# Designing an antibody Fv against an HMA domain

The target was a heavy-metal-associated (HMA) domain-containing protein from Gammaproteobacteria. Its site comprised a cysteine-bearing loop, the adjoining helix and a nearby acidic patch.

Target sequence: MAKVHLQLSGLTCGGCVNKVTQALMEVEGVESVEVSQTAADIEGSASLEDLIDAVEDAGYEAEKA

Starting Fv: VH: EVQLVESGGGLVQPGGSLRLSCAASGYDLNDYSMHWVRQAPGKGLEWVGYNSLYFDSTNYNEKFKGRFTISSDKSKNTAYLQMNSLRAEDTAVYYCSRLDVNNSFDYWGQGTLVTVSS VL: DIQMTQSPSSLSASVGDRVTITCRASQAISKWLAWYQQKPGKAPKLLIYSASTLQTGVPSRFSGSGSGTDFTLTISSLQPEDFATYYCQEFFRGTATFGQGTKVEIK

In silico complex, binder last:
Amino acid sequence: MAKVHLQLSGLTCGGCVNKVTQALMEVEGVESVEVSQTAADIEGSASLEDLIDAVEDAGYEAEKA
Amino acid sequence: EVQLVESGGGLVQPGGSLRLSCAASGYDLNDYSMHWVRQAPGKGLEWVGYNSLYFDSTNYNEKFKGRFTISSDKSKNTAYLQMNSLRAEDTAVYYCSRLDVNNSFDYWGQGTLVTVSS
Amino acid sequence: DIQMTQSPSSLSASVGDRVTITCRASQAISKWLAWYQQKPGKAPKLLIYSASTLQTGVPSRFSGSGSGTDFTLTISSLQPEDFATYYCQEFFRGTATFGQGTKVEIK
């Protein structure tokens, strides 16, 4: 399985973590997600571009670490 | 129903200190970061900083670093703003407000007035 | 740091007028901008979040648009209770910035 590590910013609460987690899990090809205040680890077949777009569509910033 | 109530404002001399409280009810302070925003008489809104109990983290507007400290007490569901080395330009109404998951301030307290004057 | 510049700083309008207020961010913030209304002696009230989504209980005459750096708040038909000061706000990289405010006054 491919593993993607993102740097995150803009998360200030547990609800923010849940929102990002939910957004990433909805991307086609995502199998697992682990989110912290500053990072996400994603496993699956989803493209980097789709993962970043999902985080940004949820209201936060992401970039490839 | 969510309510935020600030207290602790008052008159203080320059160089003095004051601690403001923001009591939250209707939700767990651990679930949203608590922010402080101030407004000098006749002026706009100025963000001071926040505390996140969930992440055990704080951040401040650079203008206030070293003089102001934001903290929270989970057992009292209350946030605090400790202000030190106060100056006349710190005279303002101080609001607390929570930041929601959309990075917007959805609930505000009524504000507490701090006056720094000789 | 992001700077938020509102235009105009004040305006005079009559009941029934269409009012447009703009907010410009010094760098792109996607759609993550909020609008607030504040009346004298009161705390600010959230009107619009995520650039264009109306907060619950806010009248439909309020609308927001924009993305990136340029954002607009529109009041389609100004009502007496809408005379207030309006602020835009962003939260980016752990800090928040408000615009300078736009005072909407009776003509």
């Amino acid at each position: 399985m491919a593993k993607v590590h993102l740097q995150l910013s803009g998360l200030t609460c547990g609800g923010c973590v849940n929102k990002v987690t939910q957004a990433l899990m909805e991307v086609e090809g995502v199998e697992s997600v682990e989110v912290s205040q500053t990072a996400a680890d994603i496993e699956g077949s989803a493209s980097l571009e789709d993962l970043i777009d999902a985080v940004e569509d949820a209201g936060y910033e992401a970039e490839k670490a | 129903e969510v309510q935020l109530v600030e207290s602790g404002g008052g008159l203080v001399q320059p160089g003095g200190s004051l601690r403001l409280s923001c009591a939250a009810s209707g939700y767990d302070l651990n679930d949203y970061s608590m922010h402080w925003v101030r407004q000098a008489p006749g002026k706009g809104l100025e963000w001071v900083g926040y505390n996140s109990l969930y992440f055990d983290s704080t951040n401040y507007n650079e203008k206030f670093k070293g003089r102001f400290t934001i903290s929270s007490d989970k057992s009292k569901n209350t946030a605090y703003l400790q202000m030190n080395s106060l100056r006349a330009e710190d005279t303002a109404v101080y609001y607390c407000s929570r930041l929601d998951v959309n990075n917007s301030f959805d609930y505000w307290g009524q504000g507490t007035l701090v006056t720094v004057s000789s | 740091d992001i700077q938020m510049t509102q235009s105009p700083s004040s305006l005079s309008a009559s009941v029934g007028d269409r009012v447009t207020i703009t907010c410009r961010a010094s760098q792109a913030i996607s759609k993550w901008l909020a609008w607030y209304q504040q009346k004298p002696g009161k705390a600010p009230k959230l009107l619009i979040y995520s650039a264009s989504t109306l907060q619950t209980g806010v009248p439909s005459r309020f609308s927001g648009s924009g993305s990136g750096t340029d954002f607009t708040l529109t009041i389609s038909s100004l009502q007496p209770e809408d005379f207030a000061t309006y602020y835009c706000q962003e939260f980016f990289r752990g800090t928040a910035t408000f615009g300078q405010g736009t005072k909407v006054e009776i003509k």

All structures and binding effects described here came from computation, not measurement. Numbering is sequential along each chain. Binder residues are marked VH or VL, and unmarked residues belong to the target.

Initially, VH S33, VH Y50, VH S52, VH F55 and VL F91 surrounded T12 in the loop, while VL W32, VL F92 and VL R93 faced the stretch from E56 to E61. Each variant was made from the best design so far, called the template.

## VH D31F, VH S57D, VH V101R and VL W32Y

VH D31 grazed C13 and G14, and VH S57 grazed Q37. VH V101 lay against G15, its backbone hydrogen-bonding to K19 and Y60. VL W32 covered D57 through G59 and bonded to the E56 backbone.

Seemingly, this variant's predicted affinity was lower than the template's. It had no reliable pose, and no single replacement could be blamed.

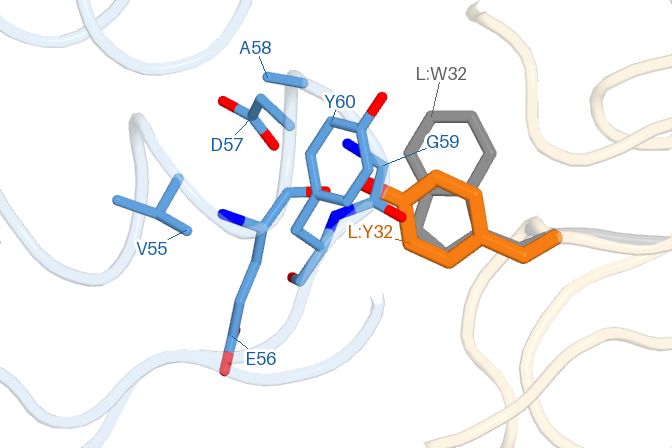
VL W32Y overlaid on the template's pose near E56 through G59, with the old side chain gray, the new one orange and target residues blue. Here and below, any dashes link polar atoms that lie close in one sampled model; the text counts only contacts that most of the models share.

## VH V101D

This variant changed only VH V101, the CDR-H3 residue contacting G15, K19 and Y60. It was predicted to be the stronger binder and became the template.

Aspartate kept just the backbone bond to K19, and VH Y54 lost contact with C13. The contacts did not explain the gain, although a negative charge near K19 may have helped.

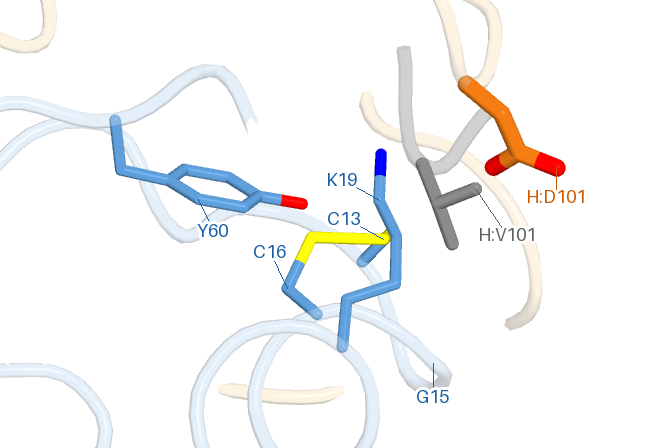
VH V101D with G15, K19 and Y60.

## VL W32Y

In CDR-L1, VL W32 bonded to the E56 backbone and rested on D57, A58 and G59. The complex bearing tyrosine was predicted to be looser than the template's.

Tyrosine bonded to the D57 and A58 backbones instead. Despite some new VH contacts, VL F92 lost E56, G59 and Y60, suggesting that the larger indole better supported this patch.

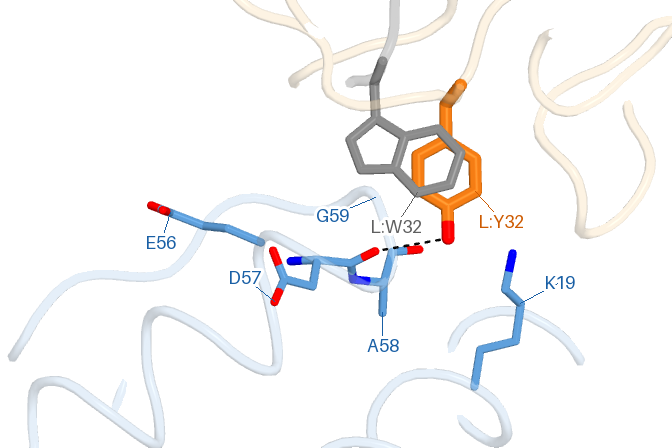
VL W32Y with E56, D57, A58 and G59.

## VH Y54W, VH S57P, VL F91M and VL F92M

VH Y54 touched G14, and VH S57 now hydrogen-bonded to Q37. VL F91 met G10 and T12, while VL F92 met E56 and G59 through E61.

Together, the replacements appeared highly detrimental to predicted binding. No dependable pose emerged. Losing aromatic rings or constraining CDR-H2 with proline could have contributed.

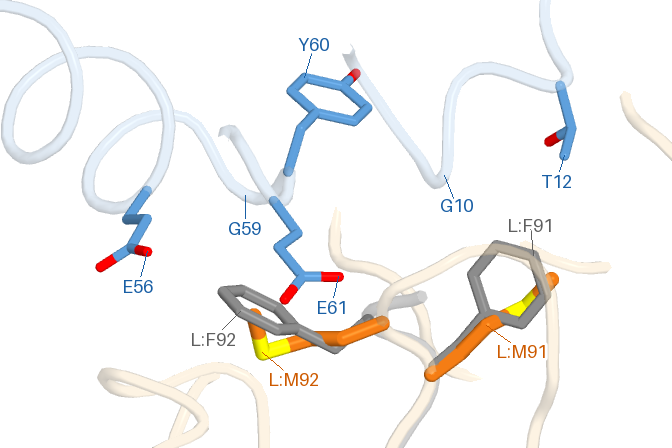
VL F91M and VL F92M overlaid on the template's pose near G10, T12, E56 and E61.

## VL R93V

In CDR-L3, VL R93 formed a salt bridge with E61. With valine there, computed affinity was far lower than the template's.

The binder could not be placed with confidence. The likely cost was leaving E61 without a positively charged partner.

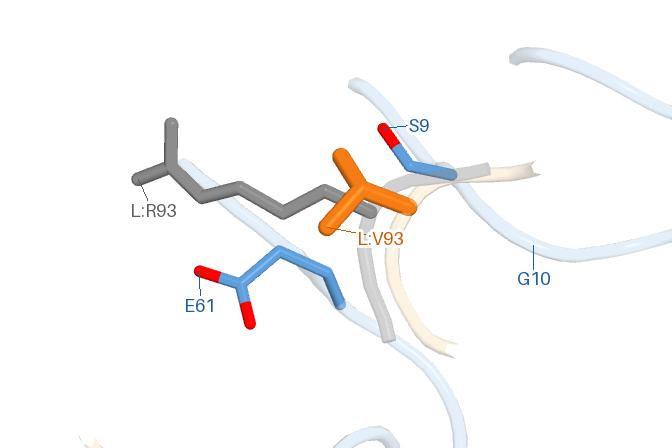
VL R93V with S9, G10 and E61.

## VH D31L, VH S52Q, VH F55T and VH S57Y

VH D31 skirted C13 and G14, VH S52 bonded to the T12 backbone, and VH S57 bonded to Q37. VH F55 nestled among L11, T12, C13, V17 and Q37.

The variant was modelled as a much weaker binder than the template, with an uncertain pose. It may have lost both hydrophobic packing and short polar links.

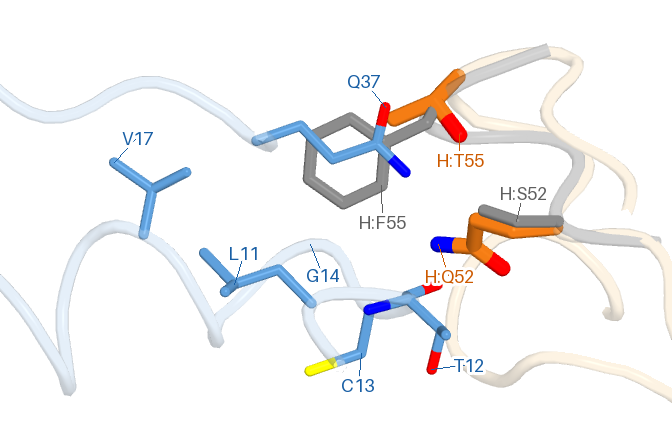
VH F55T and VH S52Q overlaid on the template's pose near L11, T12, V17 and Q37.

## VH F55L and VL G94A

VH F55 lay between the target loop, V17 and Q37, while VL G94 only brushed S9 and G10. The complex bearing both replacements was expected to be far looser than the template's.

Its geometry remained unresolved. Leucine may have filled the ring's space poorly, or alanine may have strained CDR-L3.

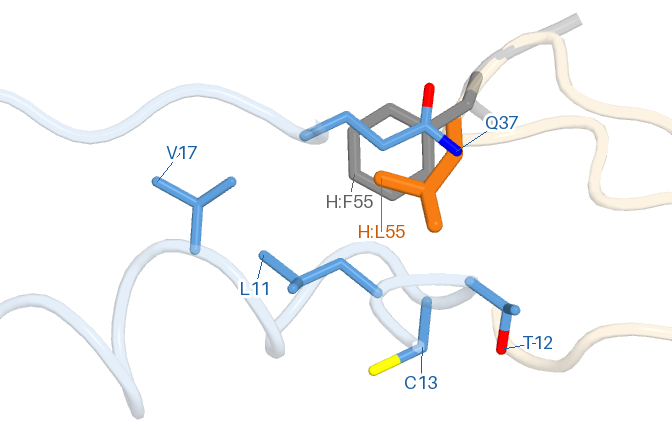
VH F55L overlaid on the template's pose near L11, T12, C13, V17 and Q37.

## VL S30R

VL S30, in CDR-L1, scarcely reached E56 and D57. Arginine appeared beneficial to predicted binding and joined VH V101D in the template.

It formed salt bridges with D53, E56 and D57, although VH F55 lost contact with C13. A long, positive side chain probably suited this acidic helix face because it reached carboxylates that serine could not engage.

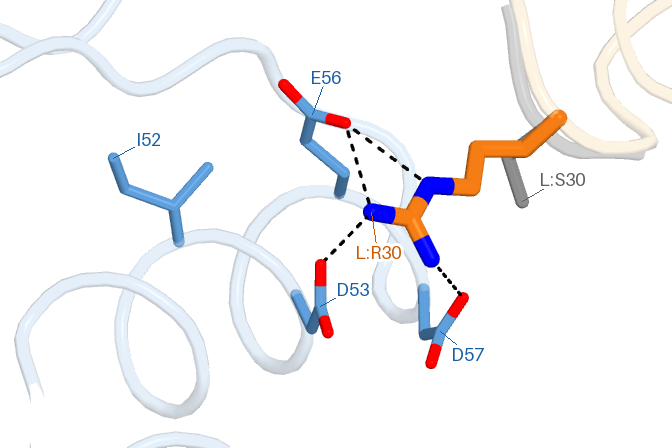
VL S30R with D53, E56 and D57.

## VL G94N

VL G94 sat at the fringe of S9 and G10. Seemingly, the asparagine variant's computed affinity was lower than the template's.

Asparagine added a hydrogen bond to the G10 backbone, so the contacts did not explain the decline. Giving up glycine's flexibility may have been costly in this version of the loop.

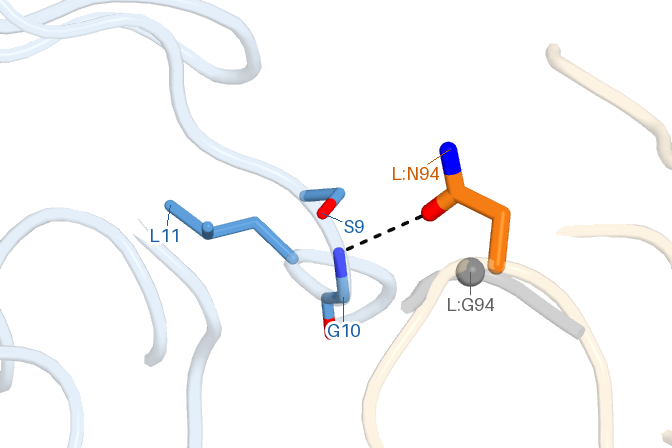
VL G94N with S9, G10 and L11.

## VH L99T

VH L99, in CDR-H3, made only glancing contact with T12. The threonine variant was predicted to bind far more weakly than the template.

Threonine remained at the edge of T12. VH Y54 and VH F55 regained C13, but packing was lost between VH S52 and T12 and between VL F91 and G10. Leucine may have braced the surrounding site.

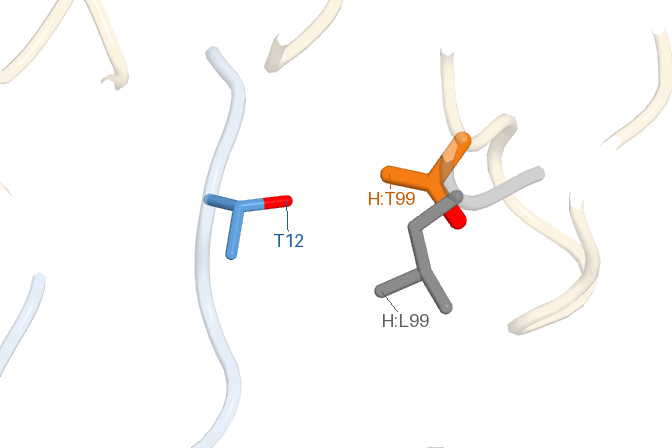
VH L99T with T12.

## VH F55Y, VH S57H, VL F92Y and VL R93Y

VH F55 touched L11, T12, V17 and Q37, and VH S57 bonded to Q37. VL F92 lay over E56 and G59 through E61, while VL R93 paired with E61.

The modelled complex was likely far looser than the template's. No trustworthy pose was found. Losing the charge beside E61 was one plausible cause, as with VL R93V.

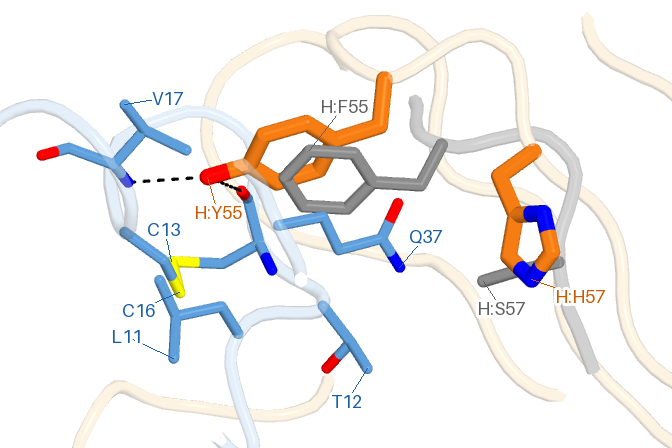
VH F55Y and VH S57H with L11, T12, V17 and Q37.

## VH S33R

In CDR-H1, VH S33 touched and hydrogen-bonded to T12. Arginine appeared severely detrimental to computed binding.

The variant had no well-defined pose. Arginine was probably too large for the close quarters around T12.

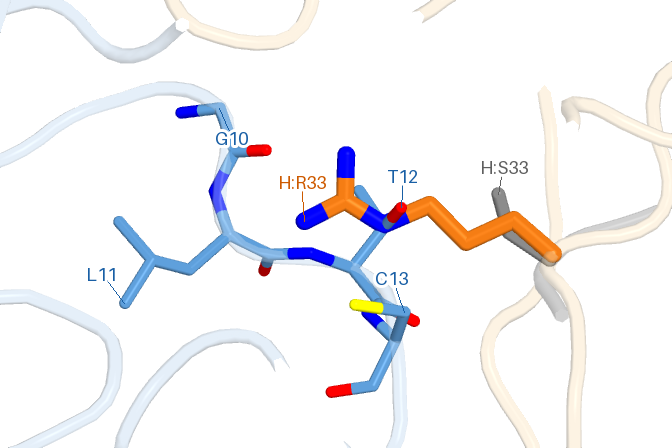
VH S33R overlaid on the template's pose near G10 through C13.

## VH S52H

In CDR-H2, VH S52 rested against T12 and bonded to its backbone. The histidine variant's predicted affinity was lower than the template's.

The binder adopted a different pose, with histidine bonding to N18 and touching Q22. The ring presumably did not fit where serine had.

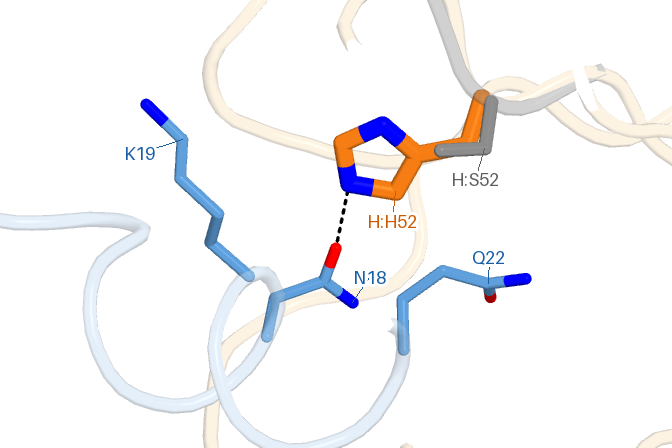
VH S52H near N18, K19 and Q22, with the old binder overlaid on the new pose.

## VH D28S, VH L29I, VL F92R and VL R93G

VH D28 and VH L29 had no persistent target contacts. VL F92 covered E56 and G59 through E61, and VL R93 supplied the salt bridge to E61.

This variant was predicted to be the stronger binder, and all four replacements entered the template. VL R92 took over the salt bridge, while VL G93 skimmed S9, G10 and E61. VH Y54 and VH F55 regained C13, and VL W32 lost its bond to E56. Relocating the charge probably made VL R93 dispensable, although no replacement's contribution was isolated.

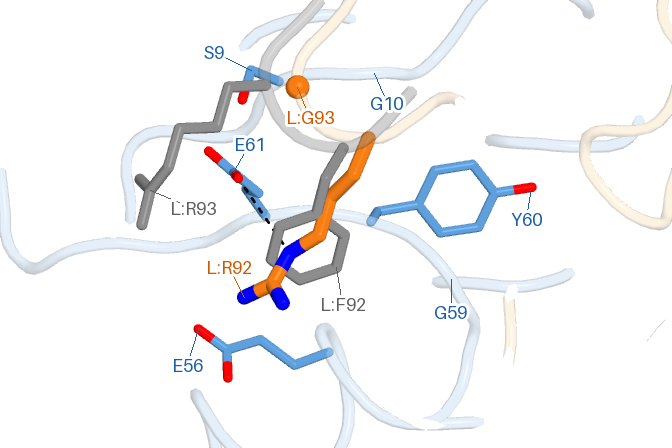
VL F92R and VL R93G with S9, G10, E56 and E61.

## VH Y54W and VH D101T

VH Y54 lay against C13 and G14, and the VH D101 backbone bonded to K19. The complex bearing both replacements was predicted to be looser than the template's.

Those contacts survived, and threonine added G15, so the contacts offered no clear explanation. Removing the negative charge near K19 may have mattered.

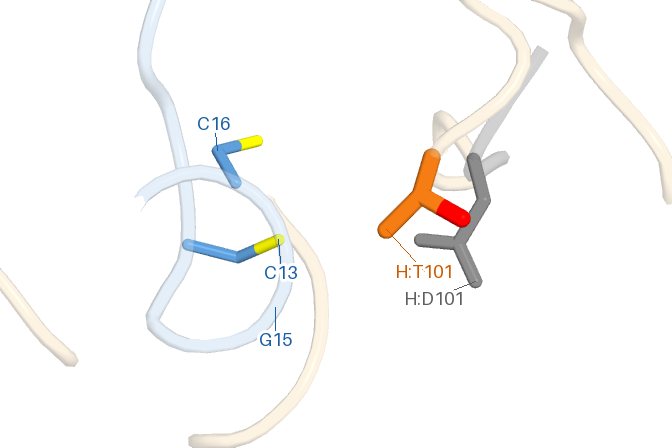
VH D101T with C13, G15 and C16.

## VH Y54W and VL G94N

VH Y54 again started against C13 and G14, while VL G94 lightly touched G10. The pair of replacements appeared beneficial to predicted binding and was kept.

Tryptophan preserved the packing, and asparagine bonded to the G10 backbone. Hydrogen bonds involving backbone atoms also linked VH D31 to G14, VL W32 to E56 and VL G93 to E61, while VH F55 lost C13. Both replacements had previously occurred in variants predicted to bind more weakly. The newly adjacent VL G93 may have accommodated asparagine, but neither replacement could be credited alone.

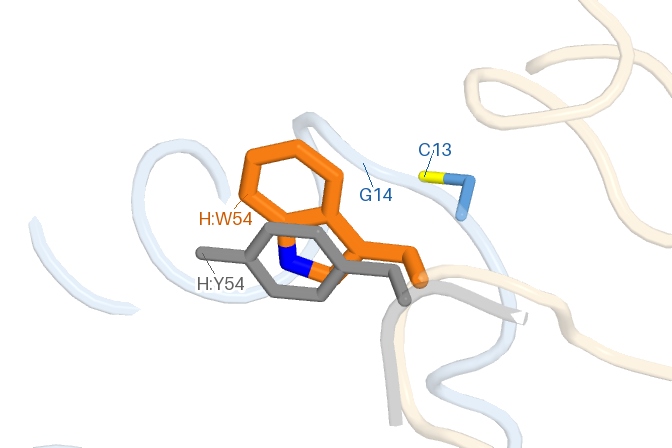
VH Y54W with C13 and G14.

## The final design and the target's preferences

The last variant was the best overall, with predicted binding far stronger than at the start. It carried VH D28S, VH L29I, VH Y54W, VH V101D, VL S30R, VL F92R, VL R93G and VL G94N, and its interface was modelled with confidence.

Final Fv: VH: EVQLVESGGGLVQPGGSLRLSCAASGYSINDYSMHWVRQAPGKGLEWVGYNSLWFDSTNYNEKFKGRFTISSDKSKNTAYLQMNSLRAEDTAVYYCSRLDDNNSFDYWGQGTLVTVSS VL: DIQMTQSPSSLSASVGDRVTITCRASQAIRKWLAWYQQKPGKAPKLLIYSASTLQTGVPSRFSGSGSGTDFTLTISSLQPEDFATYYCQEFRGNTATFGQGTKVEIK

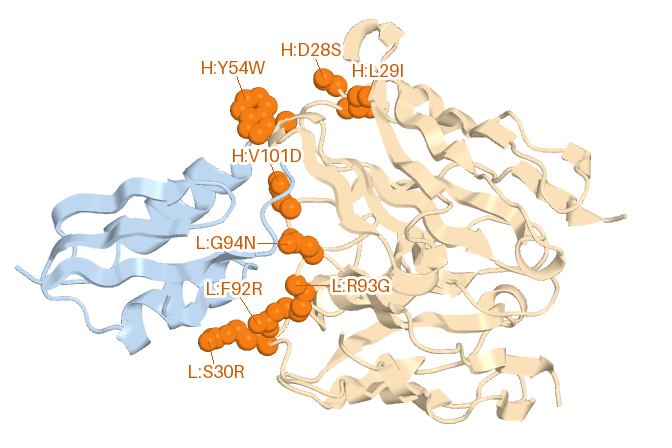
The final complex, with the target pale blue, the binder pale orange and side chains that differ from the start as orange spheres.

The predictions favored positive charge against the acidic patch: arginine at VL 30 for D53, E56 and D57, and another in CDR-L3 for E61. Between them, tryptophan at VL 32 suited A58 and G59 better than tyrosine. Near K19, aspartate was preferred at VH 101.

Around T12, they favored small hydrogen-bonding serines at VH 33 and VH 52, with leucine at VH 99. The best design also kept aromatic rings at VH 50, VH 54, VH 55 and VL 91, although none was tested alone. Tryptophan at VH 54 and asparagine at VL 94 were favored only in combination, after CDR-L3 had changed. The predictions argued against crowding T12, shrinking VL W32 or VH L99, and leaving E61 without a positive partner.